Shaping a minibinder against an Algoriphagus lipocalin-like protein

Our target is a lipocalin-like domain-containing protein from Algoriphagus: MRFLFLLILLIDPSALLGKWTLTFAEANFNLVNSAAFKSTPKDQQDEILEVNELYLNNAYYEFKKDTVYWTDVNAKEKEVVFKKGKWMIIGDTLRIFDYDKIYTYNYLIKLNGREDELQTRMIFPNGDIARSKETYKKE

We start from this 88-residue minibinder: MTTPILSLLLMLLSEAKKEYDESKKKGGSKEEIEKAKKKLKHRIKIVIVMLKVTFYGDPDDDDDDDDFDIDDVGDAIEILEKLEKLLN

Here is the predicted structure of the unmutated complex.
């Protein structure tokens, strides 16, 4: 729509301020419950589960005014990696610029302020949106 | 976040590719090389299915004609599909 009524649906960036801890990762759940995963050798399953657990237990986003801090996992070294970048909201899209990779992530977000809940779905560079979502709770 | 899952799937492929490359370098028999090649092809297909299920939750087989034009996942899928095609 070319008119201003879309501005009423804009997400207030100040509502994101604070720390959000992962409570559910649908992509990770889908992976470990898939038949394809279960058909891999046990030692490889265990390795995937180990890295997955490390991510699930340590995943957060912390938004400050201009800076966002979050976690990733180095799958090879099996270590939590602490990331830093900048962020902005464009409509209902959260854009995060990763200082280390010189790369920008885009997420379609839903923010429920009454429940302090944030849901994200990755937007891929070609515009496709992941069906899987991650859910976070504000601390 | 999608990055840890992609890294995991690429690591699974890297292990199978290493086995295939080693079988060729040691001058193995045609049977040994073909066995390692079949294992690598199988692993590529499994990883592609895992990627589709992980991010789309769609168990429909025969979605291989739909372009997975997703960047980091799409780049990995494209690399995986190119590796599979190279082995054919």
């Amino acid at each position: 729509m070319r008119f201003l009524f879309l501005l009423i649906l804009l997400i207030d960036p100040s509502a994101l301020l604070g720390k959000w801890t992962l409570t559910f990762a649908e992509a990770n759940f889908n992976l470990v419950n898939s038949a394809a995963f279960k058909s891999t050798p046990k030692d490889q399953q265990d390795e995937i589960l180990e890295v997955n657990e490390l991510y699930l237990n340590n995943a957060y986003y912390e938004f400050k005014k201009d800076t966002v801090y979050w976690t990733d996992v180095n799958a090879k070294e099996k270590e939590v990696v602490f990331k830093k970048g900048k962020w902005m909201i464009i409509g209902d899209t959260l854009r995060i610029f990763d200082y280390d990779k010189i790369y920008t992530y885009n997420y379609l977000i839903k923010l429920n302020g009454r429940e302090d809940e944030l849901q994200t779905r990755m937007i891929f560079p070609n515009g496709d949106i992941a069906r899987s979502k991650e859910t976070y709770k504000k601390e | 976040m999608t990055t840890p899952i992609l890294s995991l799937l690429l690591m699974l492929l890297s292990e199978a590719k290493k086995e295939y490359d080693e079988s060729k370098k040691k001058g193995g028999s045609k049977e040994e090389i073909e066995k390692a090649k079949k294992k690598l092809k199988h692993r590529i297909k499994i990883v592609i299915v895992m990627l589709k299920v992980t991010f789309y939750g769609d168990p429909d087989d025969d979605d291989d004609d739909d372009d997975f034009d997703i960047d980091d996942v799409g780049d990995a899928i494209e690399i995986l599909e190119k590796l599979e095609k190279l082995l054919n």

The site has a helical side, including target A27, N28, L31, I48 and N52, and a side of strands and loops, including Y107, F124, R131 and S132. The binder meets it mainly with its N-terminus and first two helices. Plausible as they may seem, all the structures and binding effects here are computed, not measured. Mutations are always in the binder, and each variant is built on, and compared with, the best design so far.

1. We begin with P4V+M50V+D58W, and predicted affinity falls. Binder P4, in helix 1, lies against target Y55 and V73, and M50, in helix 2, covers target L31, A36 and F37; loop residue D58 has no lasting partner. The variant cannot be placed reliably. Disturbing those nonpolar patches is a possible cause, but the mutations cannot be separated.

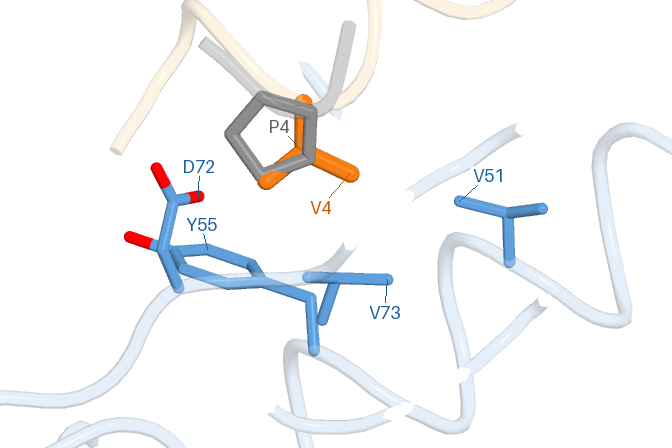
P4V beside target V51, Y55, D72 and V73, with the old side chain gray, the new one orange and target residues blue. These views use one predicted model apiece and draw its polar contacts as dashes; only those that persist from model to model count as bonds in the text.

2. F55P+D72K is predicted to destabilize the complex, and its placement is uncertain. Binder F55, in helix 2, rests on target F124 and forms backbone hydrogen bonds with R131 and S132, while binder D72 only grazes target Y103. Proline has neither an aromatic ring nor a backbone NH, which makes it the likelier culprit.

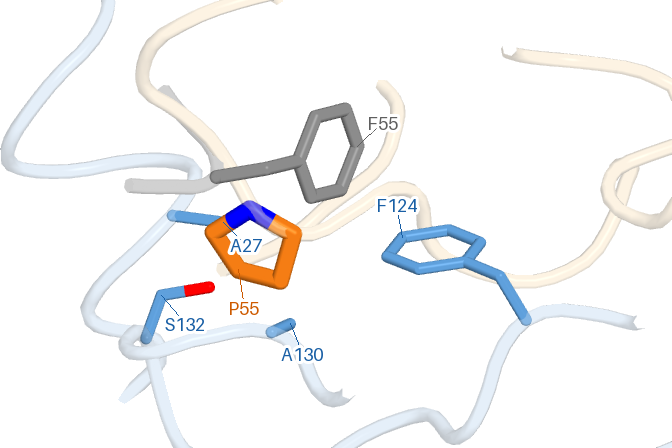
F55P, laid onto the earlier pose, near target A27, F124, A130 and S132.

3. With R43K+I70L, predicted affinity is essentially unchanged. In helix 2, the lysine hydrogen-bonds to target Q44, which the arginine only brushed. The loop leucine, however, gives up the contact that I70 makes with target F124. These effects may cancel, or both may be minor.

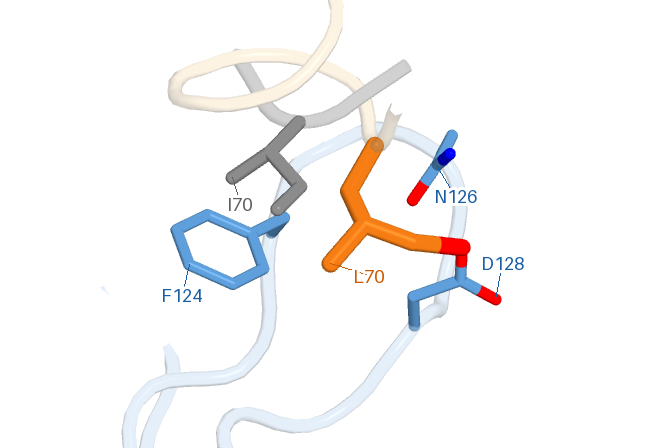
I70L near target F124, N126 and D128.

4. T3Y+L8Y+I46H leaves predicted affinity about level. Near the N-terminus, binder Y3 reaches target A27, M122 and E134, where threonine had no regular partner. Binder Y8 keeps target I48 and A75 but trades V51 for E47, and H46 hydrogen-bonds to target T40. The pose shifts, and the added contacts bring no net gain.

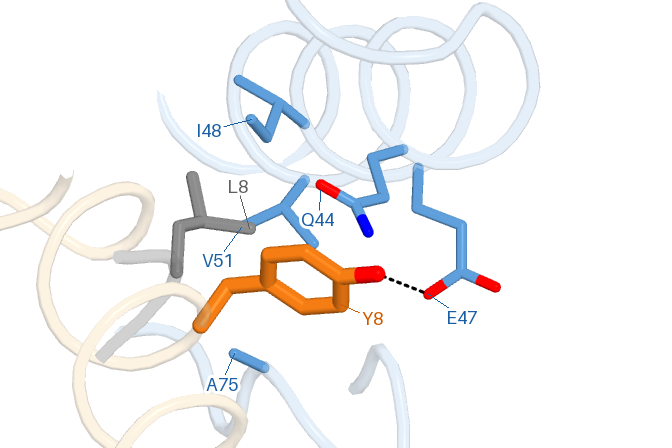
L8Y among target Q44, E47, I48, V51 and A75.

5. Predicted affinity is lower for L9F+I46V+Y56R, which has no dependable pose. Binder L9 and I46 sit at the margins, near target L31 and A36 respectively, whereas binder Y56 leans on target R131 and bonds to it through the backbone. An arginine there might repel R131, though that remains a guess.

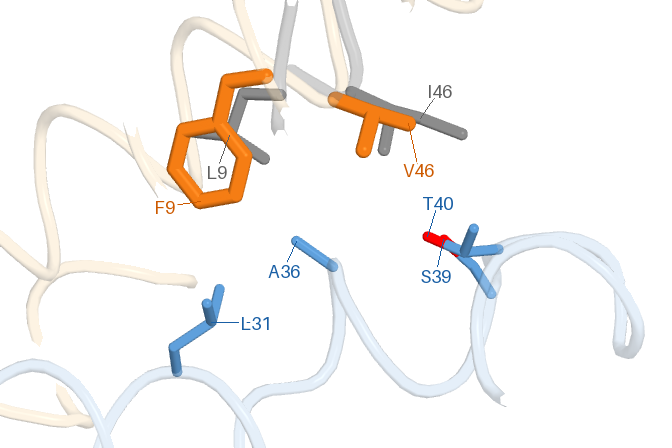
I46V and L9F near target L31, A36, S39 and T40.

6. F55Y, on its own, raises predicted affinity. The ring stays on target F124 and the backbone bond to R131 survives, although the one to S132 does not. The tyrosine also touches target D128 and hydrogen-bonds to it, and binder L9 settles against target I48. A hydroxyl plausibly suits this polar edge of a greasy patch. We carry F55Y forward.

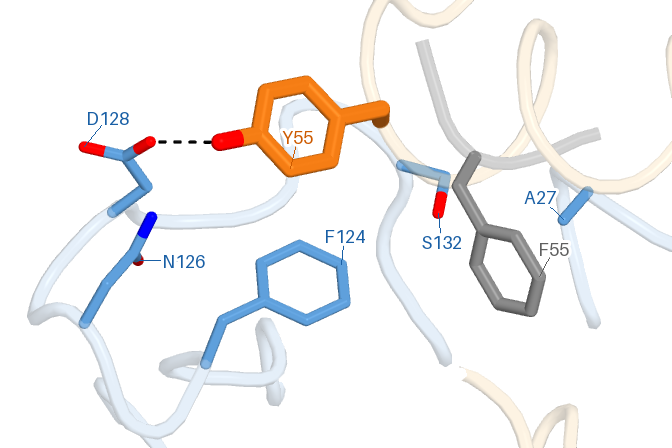
F55Y with target A27, F124, N126, D128 and S132.

7. For M1S+N88E, which alters both ends of the chain, predicted affinity falls. Binder M1 makes backbone hydrogen bonds to target Y55 and E134 and lies against Y107 and E134; the small serine merely skims Y61, Y107 and M122. Binder E88 loses a faint contact with target Y103. Either end could be responsible.

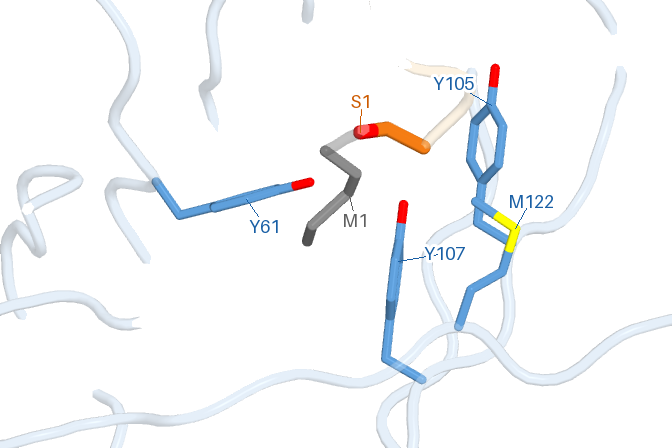
M1S, with the old binder laid onto the new pose, near target Y61, Y105, Y107 and M122.

8. P4H+R43T+L87I is predicted to destabilize the complex. Binder H4 retains proline's partners, target Y55 and V73, and adds a hydrogen bond to N28. Binder T43 preserves a bond to target Q44, and I87, in helix 4, loses only a glancing touch on target F124. These contacts do not explain the decline.

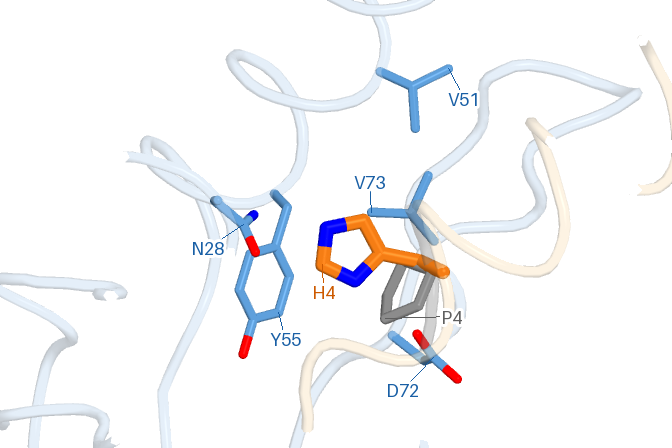
P4H with target N28, V51, Y55, D72 and V73.

9. Next, H42K+D71E+L87I lowers predicted affinity. Binder position 42, in helix 2, loses its light contact with target S39, T40 and P41, and position 71 is unengaged before and after. Position 87 drifts from target F124 toward K101 and Y105. L87I also appears in the previous variant, which is suggestive but not proof.

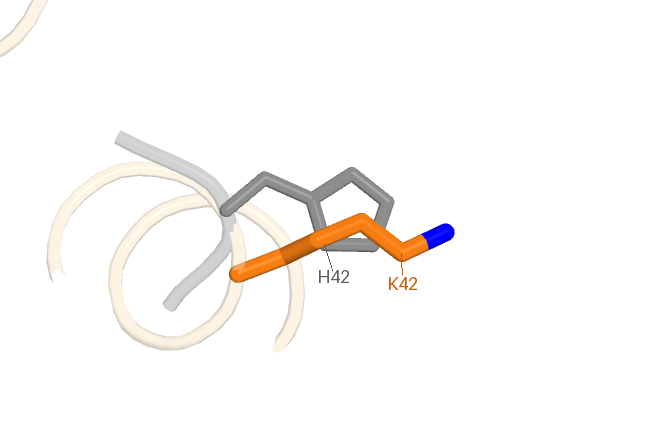
H42K, with the old binder laid onto the new pose and no target residue close enough to draw.

10. I5L+L12M makes little difference to predicted affinity. In helix 1, L5 keeps target N52 and exchanges V51 for N28, L31 and I48, while M12 fits more closely against target Q44 and I48. This face seems to accept similar hydrophobic side chains without rewarding them.

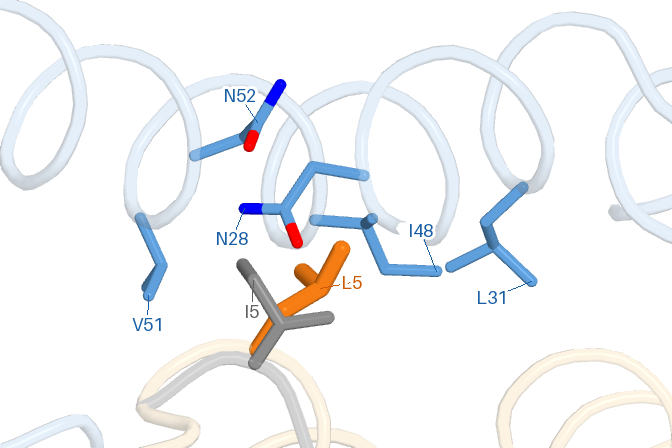
I5L among target N28, L31, I48, V51 and N52.

11. With V53F+T54I, in helix 2, predicted affinity rises. Valine reaches target A27 and N30; phenylalanine extends that coverage to L31 and S34. Binder I54 keeps threonine's backbone bonding to target S132, and M50 gains contact with target N28. The ring may fill the surface better, but we cannot divide the credit. Both mutations join the best design so far.

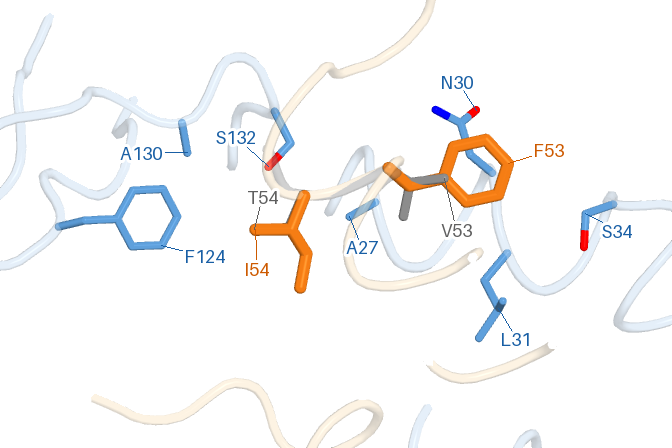
T54I and V53F with target A27, N30, L31, S34, F124, A130 and S132.

12. Predicted affinity falls sharply with I5T+M50R+D72G. Binder T5 hydrogen-bonds to target N28 and N52 but loses isoleucine's nonpolar contact with I48. Binder R50 still lies against target A27, N28 and L31, adding bonds to N28 and the A27 backbone. G72 gives up a marginal touch on target N126. The new bonds probably fail to repay the cost of burying polar and charged groups.

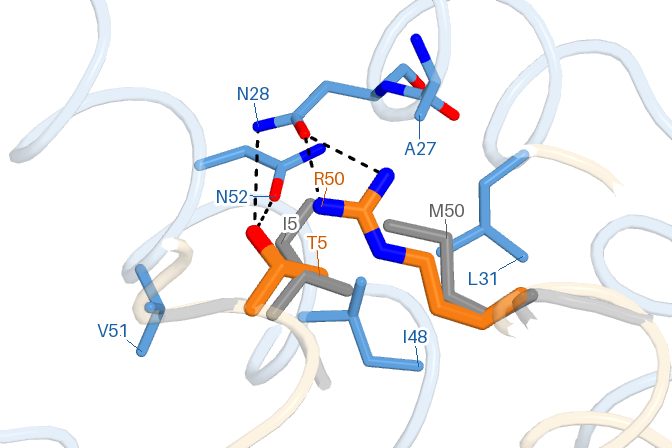
I5T and M50R with target A27, N28, L31, I48, V51 and N52.

13. F53Y+I54H is predicted to destabilize the complex greatly. Binder Y53 keeps target A27, N30 and L31 but loses S34. Binder H54 meets target A27 and bonds to S132, yet the backbone bonding to that serine disappears. Elsewhere, binder I5 and M50 both let go of target N28 as helix 2 gains contacts around target L31 and A36. Perhaps these more polar rings disturb the fit.

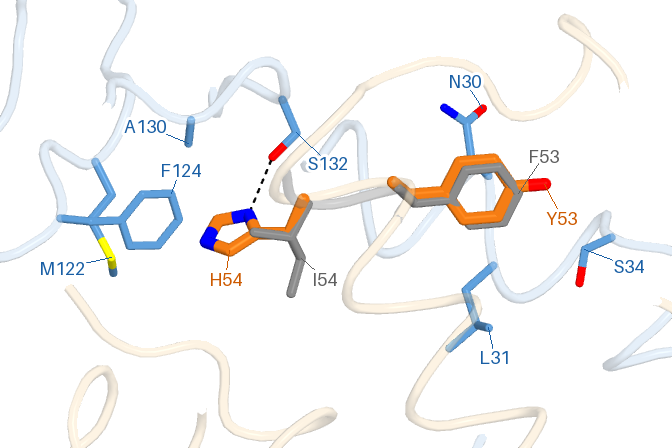
F53Y and I54H with target N30, L31, S34, M122, F124, A130 and S132.

14. Y55L+D61E+D72E holds predicted affinity roughly steady. Leucine maintains the contact with target F124 and the backbone bond to R131, but not tyrosine's interactions with D128. Neither loop glutamate engages the target, and an unfavorable approach of binder D61 to target E26 goes away. That relief might mask a loss, or the D128 bond may be dispensable here.

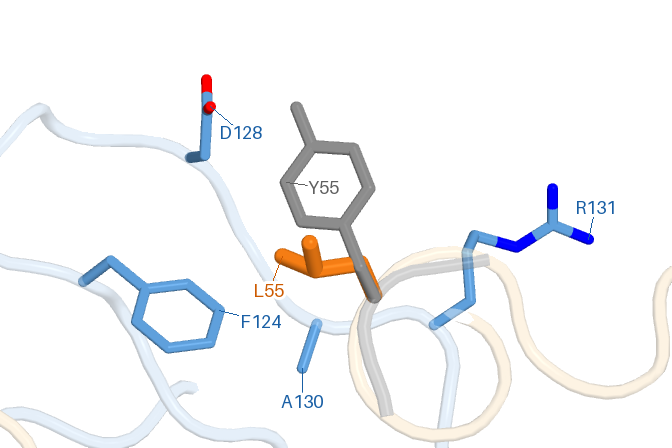
Y55L with target F124, D128, A130 and R131.

15. Predicted affinity hardly moves for L9I+R43S+D71R. Binder I9 rests on target I48 just as leucine does, and S43, like arginine, only skirts target Q44. Binder R71 drops the aspartate's contact with target N126. Charge at these last two positions appears to matter little.

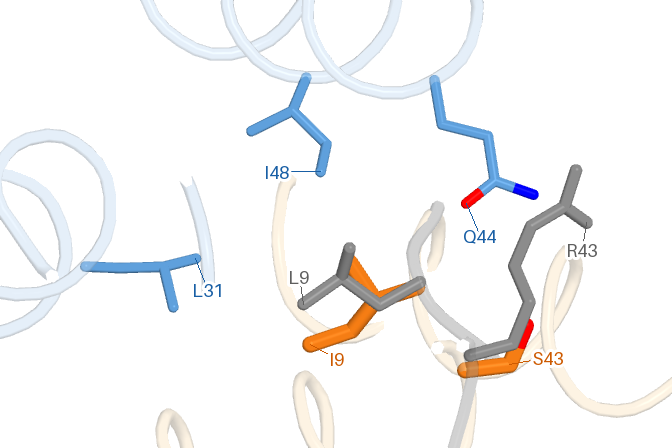
L9I and R43S near target L31, Q44 and I48.

16. With H42T+I46R+I54V, predicted affinity is much lower, and no trustworthy pose emerges. Beforehand, binder H42 hydrogen-bonds to target T40, I54 holds target S132 through the backbone, and I46 sits loosely by target L31, F37 and I48. An arginine may fit badly in that largely nonpolar space, though the other mutations could contribute.

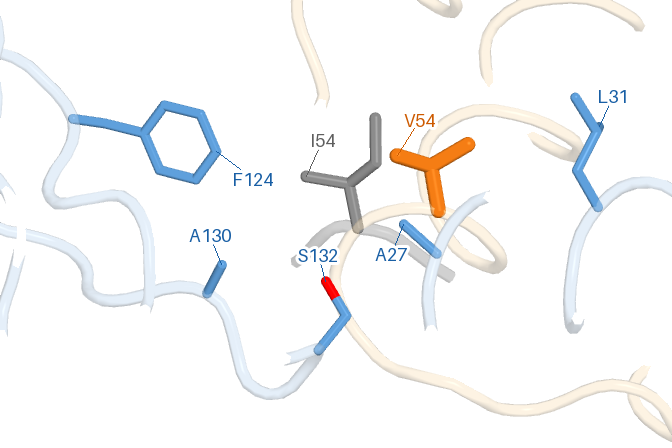
I54V near target A27, L31, F124, A130 and S132.

17. M1S+T3N+K39R is predicted to stabilize the complex. Binder S1 replaces methionine's contact with target Y105 by a backbone hydrogen bond to Y107. Binder N3 bonds to target N28, which threonine only approached. R39, like the lysine, finds no consistent partner, while binder H42 gains a bond to target S39. Since M1S accompanied a decline in variant 7, its effect may depend on context. We keep all three mutations.

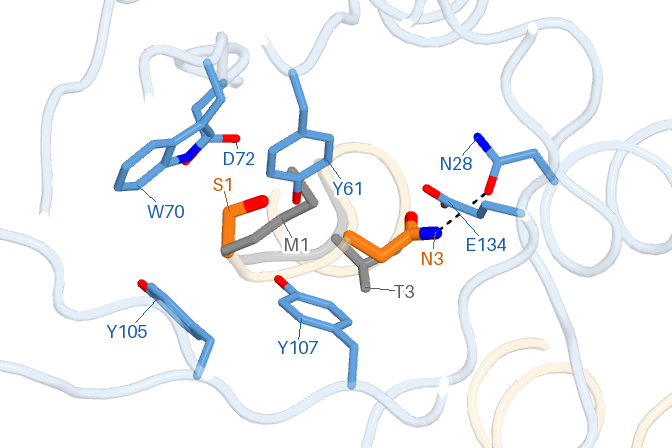
M1S and T3N with target N28, Y61, W70, D72, Y105, Y107 and E134.

18. H42K alone has no appreciable effect on predicted affinity. The histidine bonds to target S39 and lies against T40, and the lysine does neither. We can infer that these contacts contribute little, and that H42K may not have caused the decline in variant 9.

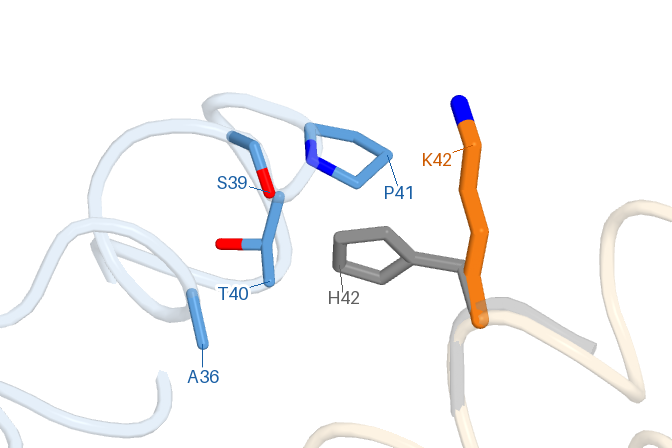
H42K near target A36, S39, T40 and P41.

19. For I5L+H42K, predicted affinity again stays about the same. Binder L5 keeps isoleucine's contacts with target N28, I48 and N52 and adds V51, while K42 just grazes target S39. Together with the previous variant, this suggests that leucine and isoleucine are interchangeable at position 5.

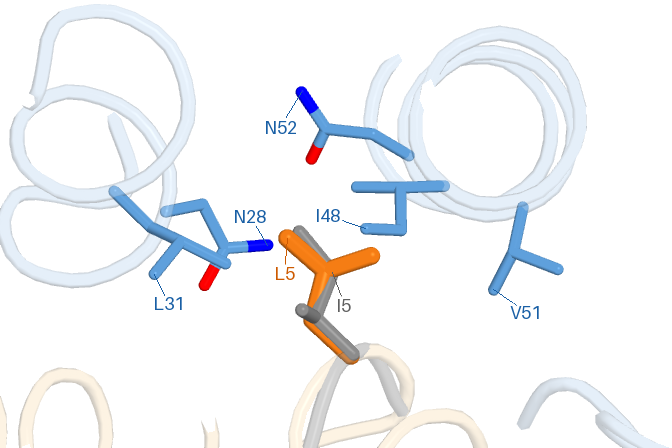
I5L beside target N28, L31, I48, V51 and N52.

The best design overall is variant 17, which carries M1S+T3N+K39R+V53F+T54I+F55Y. Its predicted affinity is far higher than that of the starting design, and its interface is modelled with confidence.

Here is its sequence: STNPILSLLLMLLSEAKKEYDESKKKGGSKEEIEKAKKRLKHRIKIVIVMLKFIYYGDPDDDDDDDDFDIDDVGDAIEILEKLEKLLN

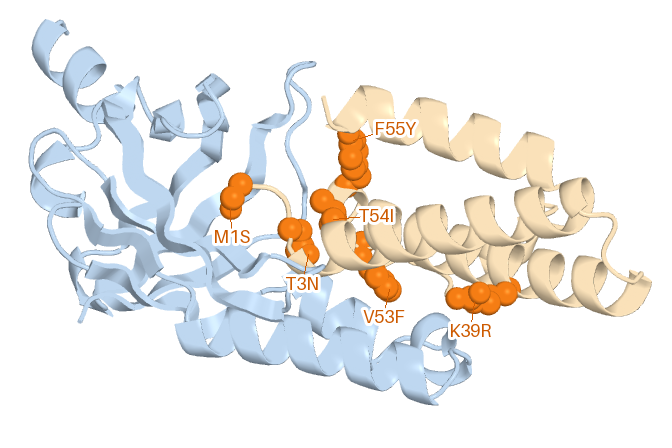
The whole final complex, with the target pale blue, the binder pale orange and side chains that differ from the start as orange spheres.

So what does this target want? The predictions favor a mostly hydrophobic end to binder helix 2: M50 against target A27 and L31, F53 spanning A27, N30, L31 and S34, and I54 and Y55 presenting their backbones to target S132 and R131. Position 55 wants a bulky side chain on target F124. Tyrosine beats phenylalanine there, although its D128 bond is absent from the final model and leucine is tolerated in one combination.

On helix 1, the predictions favor keeping P4 against target Y55 and V73, isoleucine or leucine at position 5, and nonpolar side chains at 8 and 9 around target I48. At the N-terminus, the favored combination has small polar residues bonding to target Y107 and N28. Binder positions 42 and 43 look permissive.

What to avoid is less certain, because those mutations come in groups. The predictions argue against proline at binder position 55, arginine at 46, 50 or 56, threonine at 5, and the pairing of Y53 with H54. Above all, they favor preserving nonpolar fit and backbone pairing over trading them for extra side-chain hydrogen bonds.